The target was a RidA family protein from Cellvibrio sp.

Target sequence: MKFFASCLICIFLSACTSKNIERHQINSWEADIGYSQIVKHGNLFYFSGVTCGGATDADALPMCYQALDDLLKKMNLTRDKIIQETIYARNIENLKKQIPMRKQWYGEHFPAATWVQVDRLYDESHRFEIELIVSE

Starting binder sequence: NEELRIQYEAVAIMIKGLEKYLAELEKEFAKLEKAGKEDSEEGQDIQEIMENTRERLAELFERMAELIEAAQ

Every structure and every outcome described here came from a computer prediction, and none was measured.

## Candidate 1

We begin with the binder's first helix, where Ala10 to Thr was paired with Gly17 to Arg. Predicted affinity was lower, and the starting sequence remained the working design. Ala10 had rested against the target's Met101, while Gly17 had grazed its Asp59, Pro62 and Met63. The model could not place this candidate reliably. Larger side chains may have crowded a close approach.

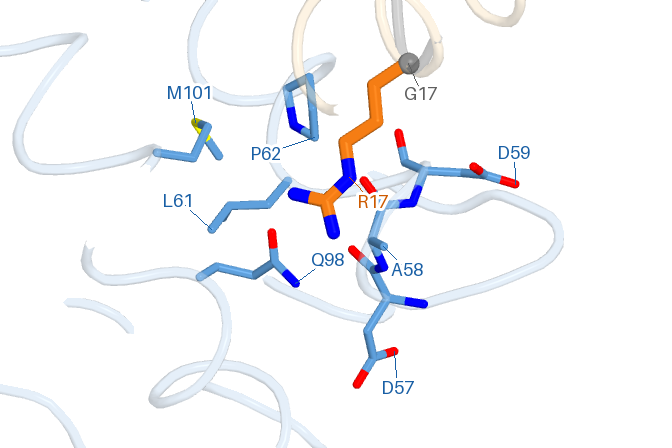
Gly17 to Arg, laid onto the earlier design's pose near target Asp59, Pro62 and Met101, with the old side chain gray, the new one orange and target residues blue. Only one of the repeated predictions is pictured each time, with dashes for its possible hydrogen bonds; only those that persist from model to model count as bonds in the text.

## Candidate 2

The binder's Ile6 to Val, Ala10 to Val and Thr53 to His together made it less likely to bind, by the model, and were dropped. The original residues had met the target's Pro100, Met101 and, faintly, Gln66, respectively. No dependable pose emerged, though valine plausibly offered too little reach at position 6 or too much width at position 10.

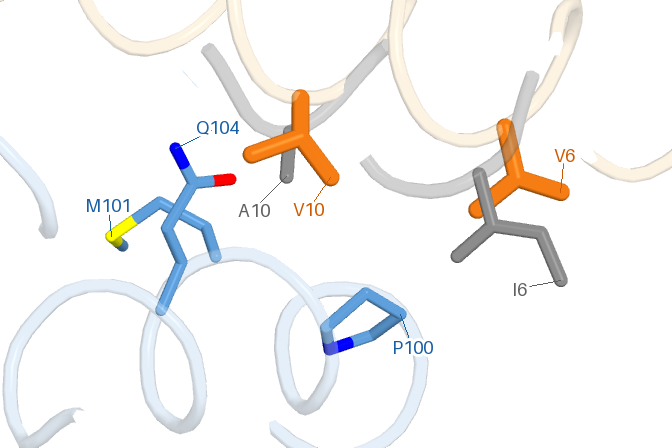
Ala10 to Val and Ile6 to Val, with target Pro100, Met101 and Gln104.

## Candidate 3

On the binder's second helix came Glu55 to Tyr and Arg56 to Tyr. This candidate was predicted to bind more weakly and was set aside. Glu55 had formed a salt bridge with the target's Lys73, and Arg56 had lain against its Gln66, near the similarly charged Arg79. The new pose was uncertain, but two neutral rings would have sacrificed the bridge along with any repulsion.

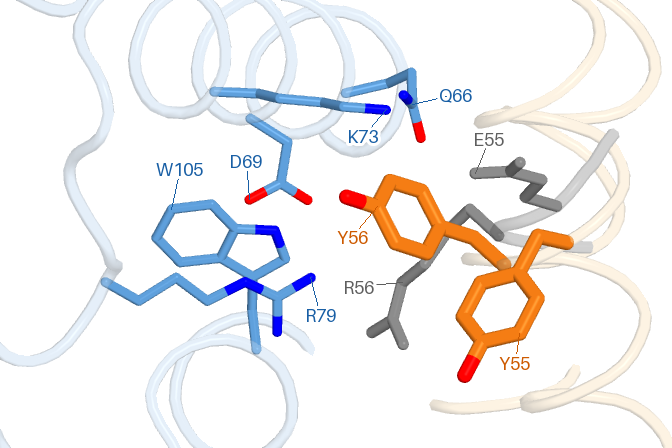
Arg56 to Tyr and Glu55 to Tyr, with target Gln66, Lys73 and Arg79.

## Candidate 4

With Ile13 to Thr and Arg56 to Met in the binder, predicted affinity was higher, and this became the working design. Thr13, like the isoleucine, only brushed the target's Ala58, Pro62, Gln98 and Met101. Met56 preserved the packing against target Gln66 without bringing a positive charge near Arg79. Relief of that repulsion was a reasonable explanation, although the two replacements were not separated.

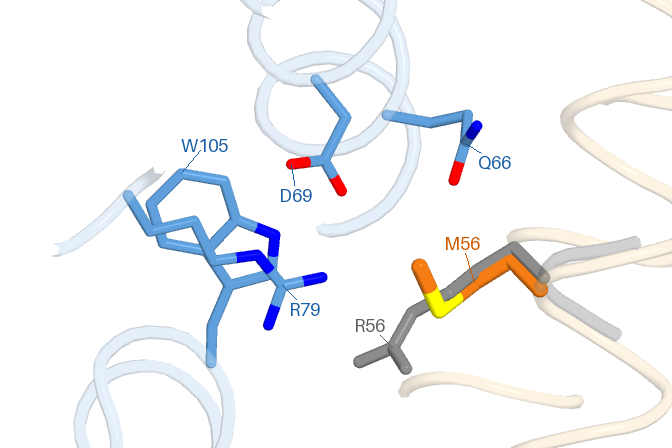
Arg56 to Met, with target Gln66, Asp69, Arg79 and Trp105.

## Candidate 5

Next were the binder's Gln7 to His and Lys16 to Gln. The candidate was much less likely to bind, by the model, and neither was kept. In the working design, Gln7 had only skimmed the target's Gln104, and Lys16 its Asp59. Losing a positive charge near that aspartate might have mattered, but such light contacts, with no trustworthy new pose, did not explain so large a drop.

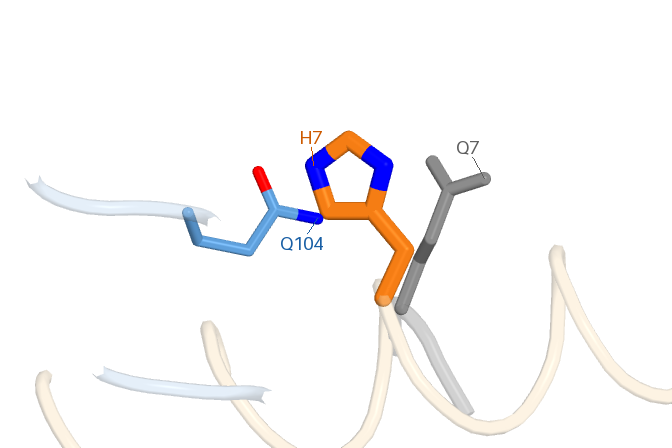
Gln7 to His, laid onto the earlier design's pose beside target Gln104.

## Candidate 6

Glu41 to Ile and Ile49 to Asn, both on the binder's second helix, gave a far lower predicted affinity and were discarded. Glu41 had no consistent partner, whereas Ile49 had leaned on the target's Asp70. The model found no convincing arrangement. Asparagine, with less nonpolar surface and no charge to attract the aspartate, may have been a poor substitute.

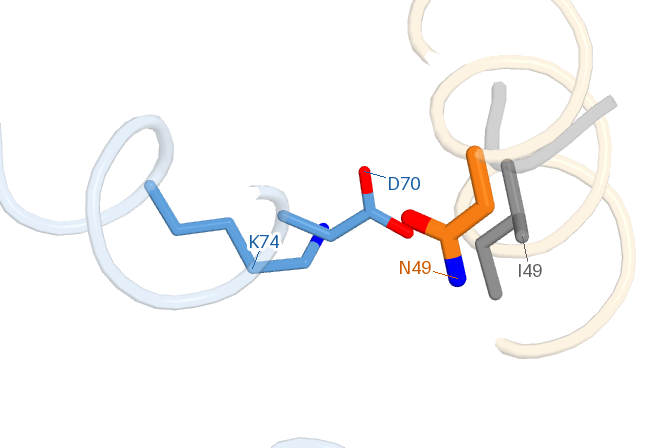
Ile49 to Asn, with target Asp70 and Lys74.

## Candidate 7

The binder carrying Lys16 to Ser and Tyr21 to Asp was predicted to bind much more weakly, so the working design stood. Tyr21 had covered the target's Met63 and Gln66, and Lys16 had lightly met its Asp59. The pose was unresolved. Chemically, the pair removed a broad packing surface and made the binder more negative near an acidic residue, either of which could have hurt.

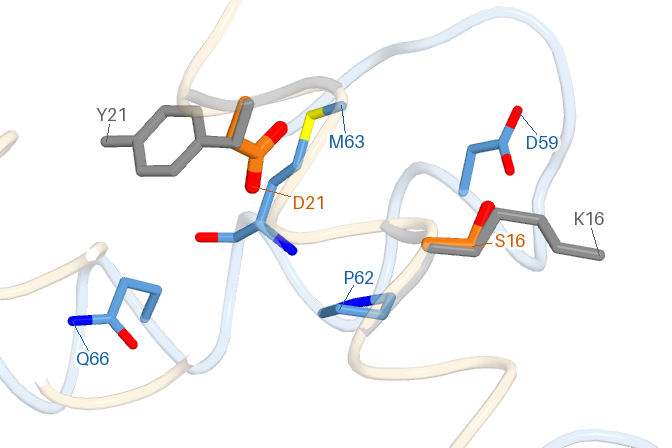
Tyr21 to Asp and Lys16 to Ser, laid onto the earlier design's pose near target Asp59, Met63 and Gln66.

## Candidate 8

Three binder replacements came together: Val11 to Tyr, Leu18 to Met and Asp45 to Ser. Predicted affinity was much lower, and all were left behind. Leu18 had nestled against the target's Pro62 and Gln66, while Val11 had just reached Gln104, and Asp45 had skirted Ile26 and Lys74. Flexible methionine may have fitted less snugly than leucine, but no reliable structure was available to tell.

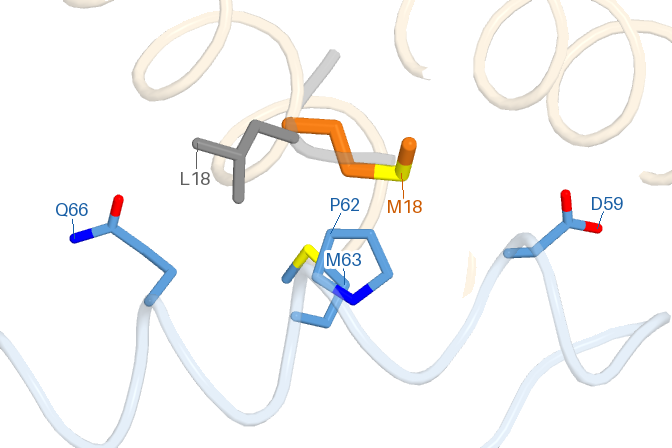
Leu18 to Met, with target Pro62, Met63 and Gln66.

## Candidate 9

Ile6 to Val and Leu18 to His left the binder far less likely to bind, by the model, and were not retained. Both altered nonpolar contacts, Ile6 with the target's Pro100 and Leu18 with its Pro62 and Gln66. The candidate's placement was uncertain. A shorter chain and a polar ring would presumably have covered those prolines less well.

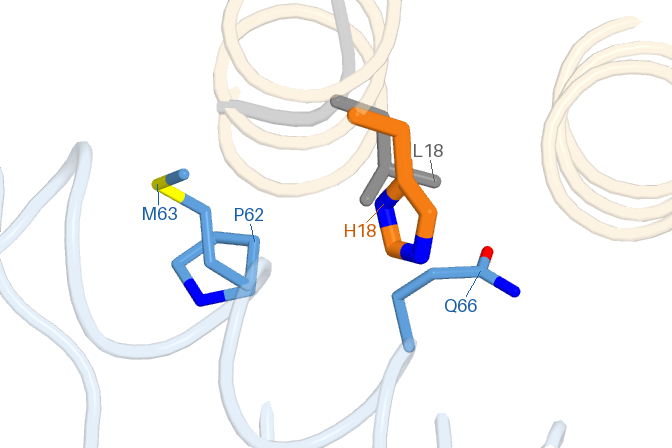
Leu18 to His, with target Pro62, Met63 and Gln66.

## Candidate 10

Along the binder's first helix, Thr13 to Arg joined Met14 to Phe and Gly17 to Gln. The result was predicted to bind far more weakly and was dropped. Met14 had packed against the target's Met101 and Gln104, with Thr13 and Gly17 both grazing the surface around Pro62. No credible pose appeared. Enlarging all three may have held the helix away from the target.

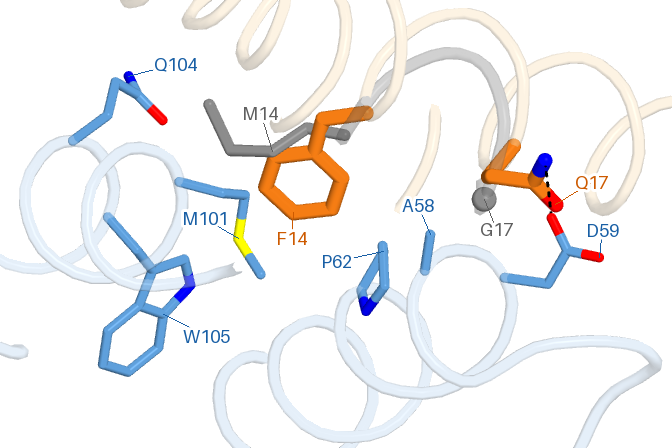
Met14 to Phe and Gly17 to Gln, with target Asp59, Pro62, Met101 and Gln104.

## Candidate 11

For the binder's Ile49 to Arg and Met64 to Gln, predicted affinity was much higher, and both entered the working design. Where isoleucine had simply rested on the target's Asp70, arginine formed a salt bridge with it. Position 64 had no lasting target contact before or after. The new charge pair was therefore the likelier cause, though it was not tested alone.

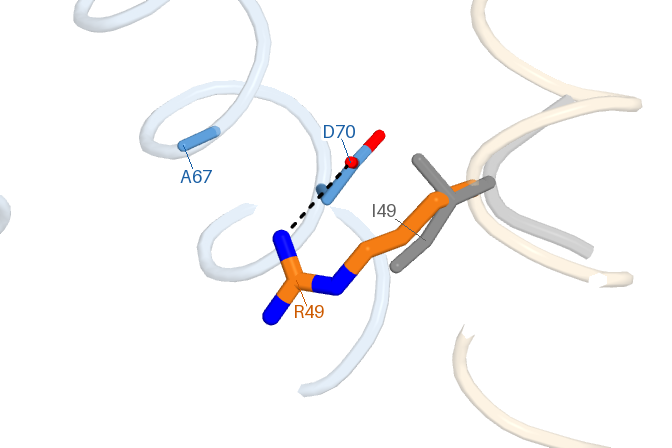
Ile49 to Arg, with target Ala67 and Asp70.

## Candidate 12

Lys16 to Arg, Glu24 to Gln and Arg63 to Thr made the binder more likely to bind, by the model, and all three were carried forward. Lys16 had by then regained the starting design's salt bridge to target Asp59, and arginine maintained it. Gln24 lay against target Met63 as glutamate had, while binder position 63 still lacked a steady partner. Elsewhere, the binder's Asn52 gained packing against target Asp70. These modest differences did not single out a cause.

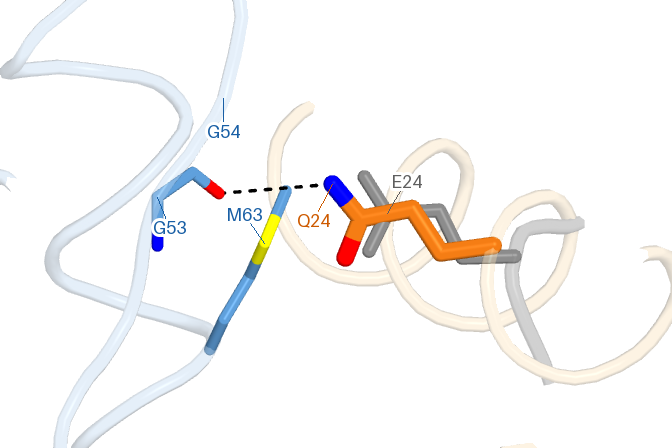
Glu24 to Gln, with target Gly53, Gly54 and Met63.

## Candidate 13

Now came three reversions in the binder: Arg16 to Lys, Met56 to Arg and Thr63 to Arg. Predicted affinity was lower, so the working design was unchanged. Lys16 fell back to a faint contact with target Asp59, and Arg56, still against Gln66, again brought positive charge near Arg79. Binder Arg63 brushed target Gln104, and binder Met14 lost its packing on target Trp105. A lost bridge and renewed repulsion could both have contributed.

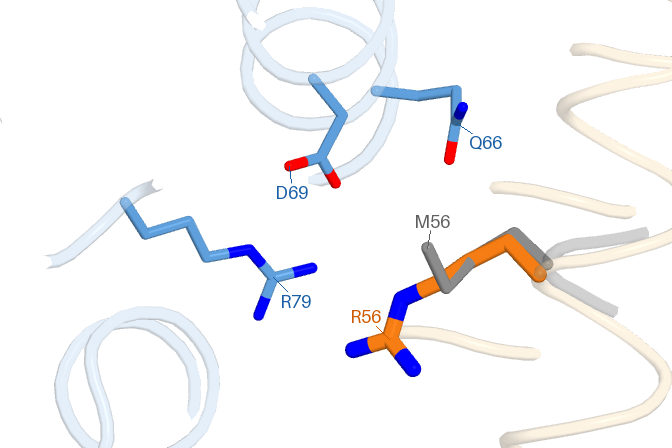
Met56 to Arg, with target Gln66, Asp69 and Arg79.

## Candidate 14

With Gln7 to Ser and Ala10 to Ile, the binder was predicted to bind much more weakly, and the pair was rejected. Ser7 lost a light touch on target Gln104. Ile10 added the target's Pro100 to alanine's partners, Met101 and Gln104, but look at its neighbors: binder Val11, Thr13 and Met14 lost their packing on Gln104, Met101 and Trp105, respectively. The larger residue seemed to have propped the helix away, consistent with the earlier candidates carrying threonine or valine here.

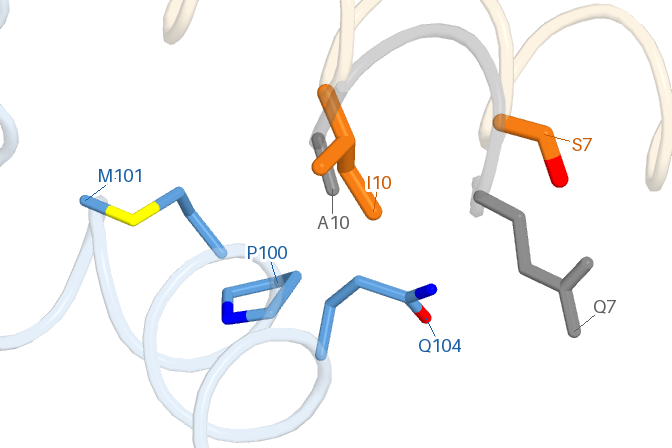
Ala10 to Ile and Gln7 to Ser, with target Pro100, Met101 and Gln104.

## Candidate 15

The binder's Met14 to Phe and Tyr21 to Arg yielded a candidate much less likely to bind, by the model, and neither survived. Met14 had spanned the target's Met101, Gln104 and Trp105, and Tyr21 its Met63 and Gln66. The model settled on no firm pose. A rigid ring at one site and a charge at the other may have disturbed both patches.

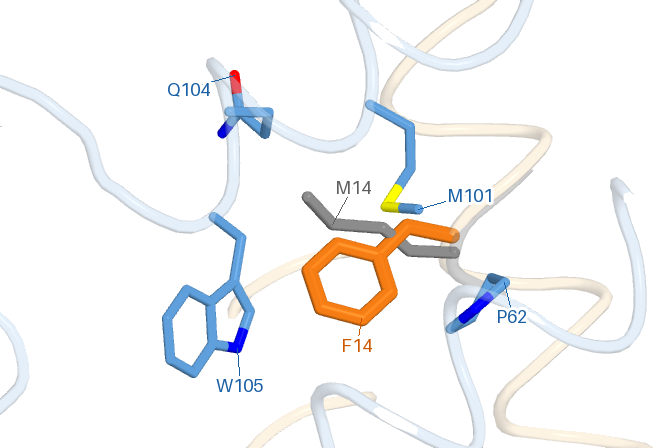
Met14 to Phe, with target Pro62, Met101, Gln104 and Trp105.

## Candidate 16

Back on the binder's second helix, Glu41 to Tyr and Asp45 to Glu brought a far lower predicted affinity and were not adopted. Glu41 had by then formed hydrogen bonds to the side chain and backbone of target Ser28, whereas tyrosine bonded to the backbone of Ile26. Glu45 turned aspartate's glancing contacts into a salt bridge with target Lys74. That bridge apparently did not compensate, perhaps because the hold on Ser28 mattered more.

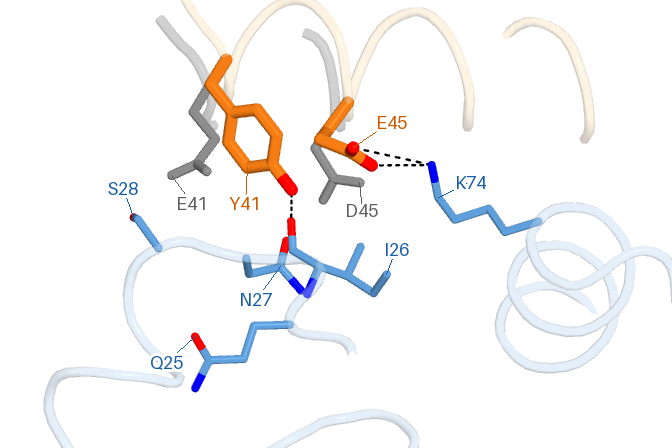
Glu41 to Tyr and Asp45 to Glu, with target Ile26, Ser28 and Lys74.

## Candidate 17

The binder with Arg16 to Tyr, Lys20 to Arg and Glu55 to Gln was predicted to bind more weakly and was passed over. Tyr16 and Gln55, both neutral, lost the salt bridges to target Asp59 and Lys73. Arg20 moved lysine's packing and bridge from Asp59 to the target's Asp57, and binder Val11 stopped packing on target Gln104. Leaving Asp59 without either charged partner probably contributed.

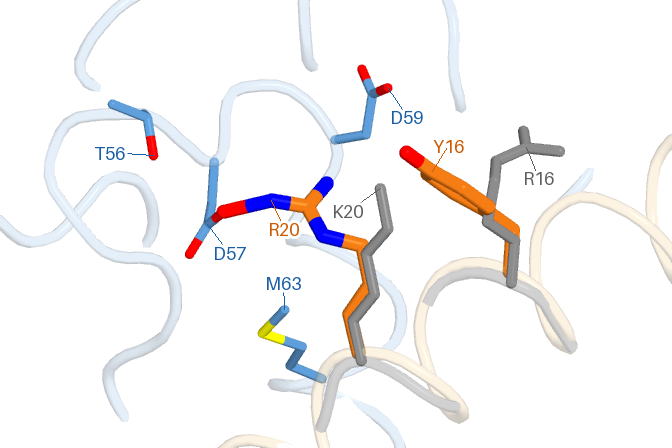
Lys20 to Arg and Arg16 to Tyr, with target Asp57 and Asp59.

## Candidate 18

When the binder's Met14 to Phe was combined with Asp45 to Arg, predicted affinity was much lower, and the working design stayed. Phe14 kept the target's Met101 and Trp105 but exchanged Gln104 for Pro62. Arg45 only grazed target Asn27. Binder Ala10, Thr53 and Met56 gained packing on target Pro100, Gln66 and Asp69, respectively, while Ala10, Gln24 and Asn52 lost it on Gln104, Met63 and Asp70. Such scattered changes suggested that the binder had shifted into a poorer fit.

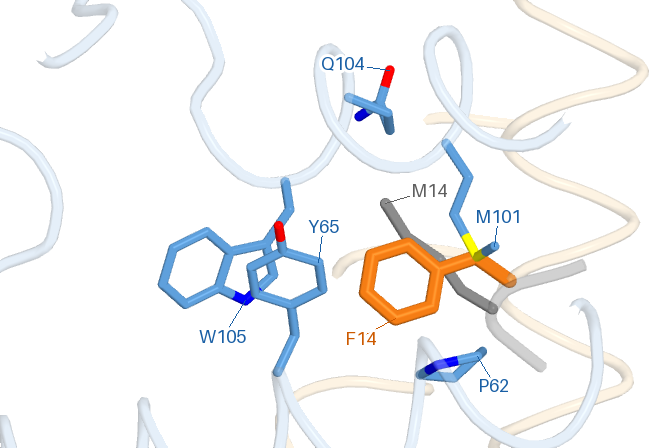
Met14 to Phe, with target Pro62, Met101, Gln104 and Trp105.

## Candidate 19

Gln24 to Glu, Asn52 to His and Thr53 to Ile left the binder far less likely to bind, by the model, and were discarded. Asn52 had hydrogen-bonded to the target's Asp70 and Lys73, Gln24 had rested on its Met63, and Thr53 had skimmed Gln66. The new arrangement was unreliable. Asparagine's amide can donate and accept hydrogen bonds at once, and histidine may not have reproduced that geometry.

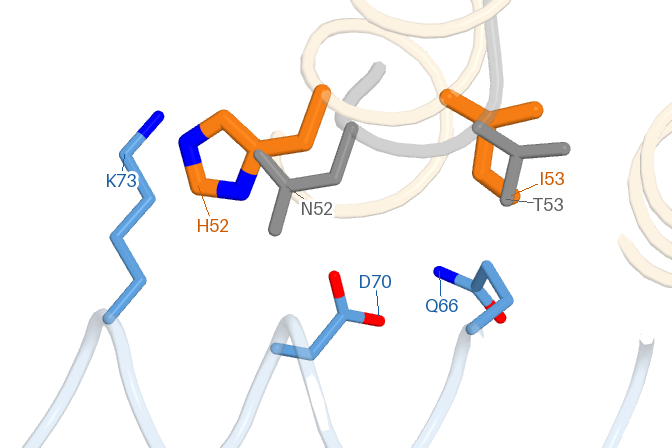
Asn52 to His and Thr53 to Ile, with target Gln66, Asp70 and Lys73.

## What the predictions favored

Candidate 12 was the best overall, with a confidently modelled interface and a much higher predicted affinity than the start. It carried Thr13, Arg16, Gln24, Arg49, Met56, Thr63 and Gln64.

Final binder sequence: NEELRIQYEAVATMIRGLEKYLAQLEKEFAKLEKAGKEDSEEGQDIQERMENTREMLAELFETQAELIEAAQ

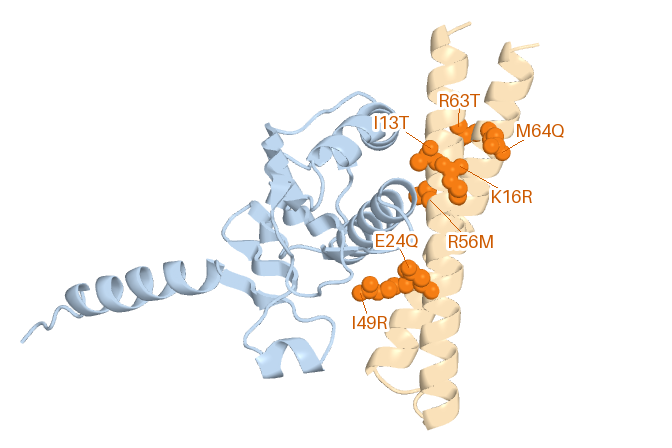
The whole final complex, with the target pale blue, the binder pale orange and side chains that differ from the start as orange spheres.

Because replacements always came in groups, these preferences were inferences. On the binder's first helix, the predictions favored close packing: Ile6 on target Pro100, flexible Met14 across Met101, Gln104 and Trp105, Leu18 on Pro62 and Gln66, and aromatic Tyr21 on Met63 and Gln66. They favored small residues at binder positions 10 and 17, and positive Arg16 and Lys20 facing target Asp59.

On the second helix, they favored polar partners: Glu41 for target Ser28, Glu48 (never varied) for Lys74, Asn52 for Asp70 and Lys73, and Glu55 for Lys73. Neutral Met56 suited the target's Gln66. Binder Arg49 arrived with the largest step up in predicted affinity, although its bridge to target Asp70 was not among the final model's main contacts.

The things to avoid, by the model, were bulk at binder positions 10 and 17, phenylalanine at 14, a charged residue at 21, positive charge near the target's Arg79, and any new contact gained at the expense of several existing ones.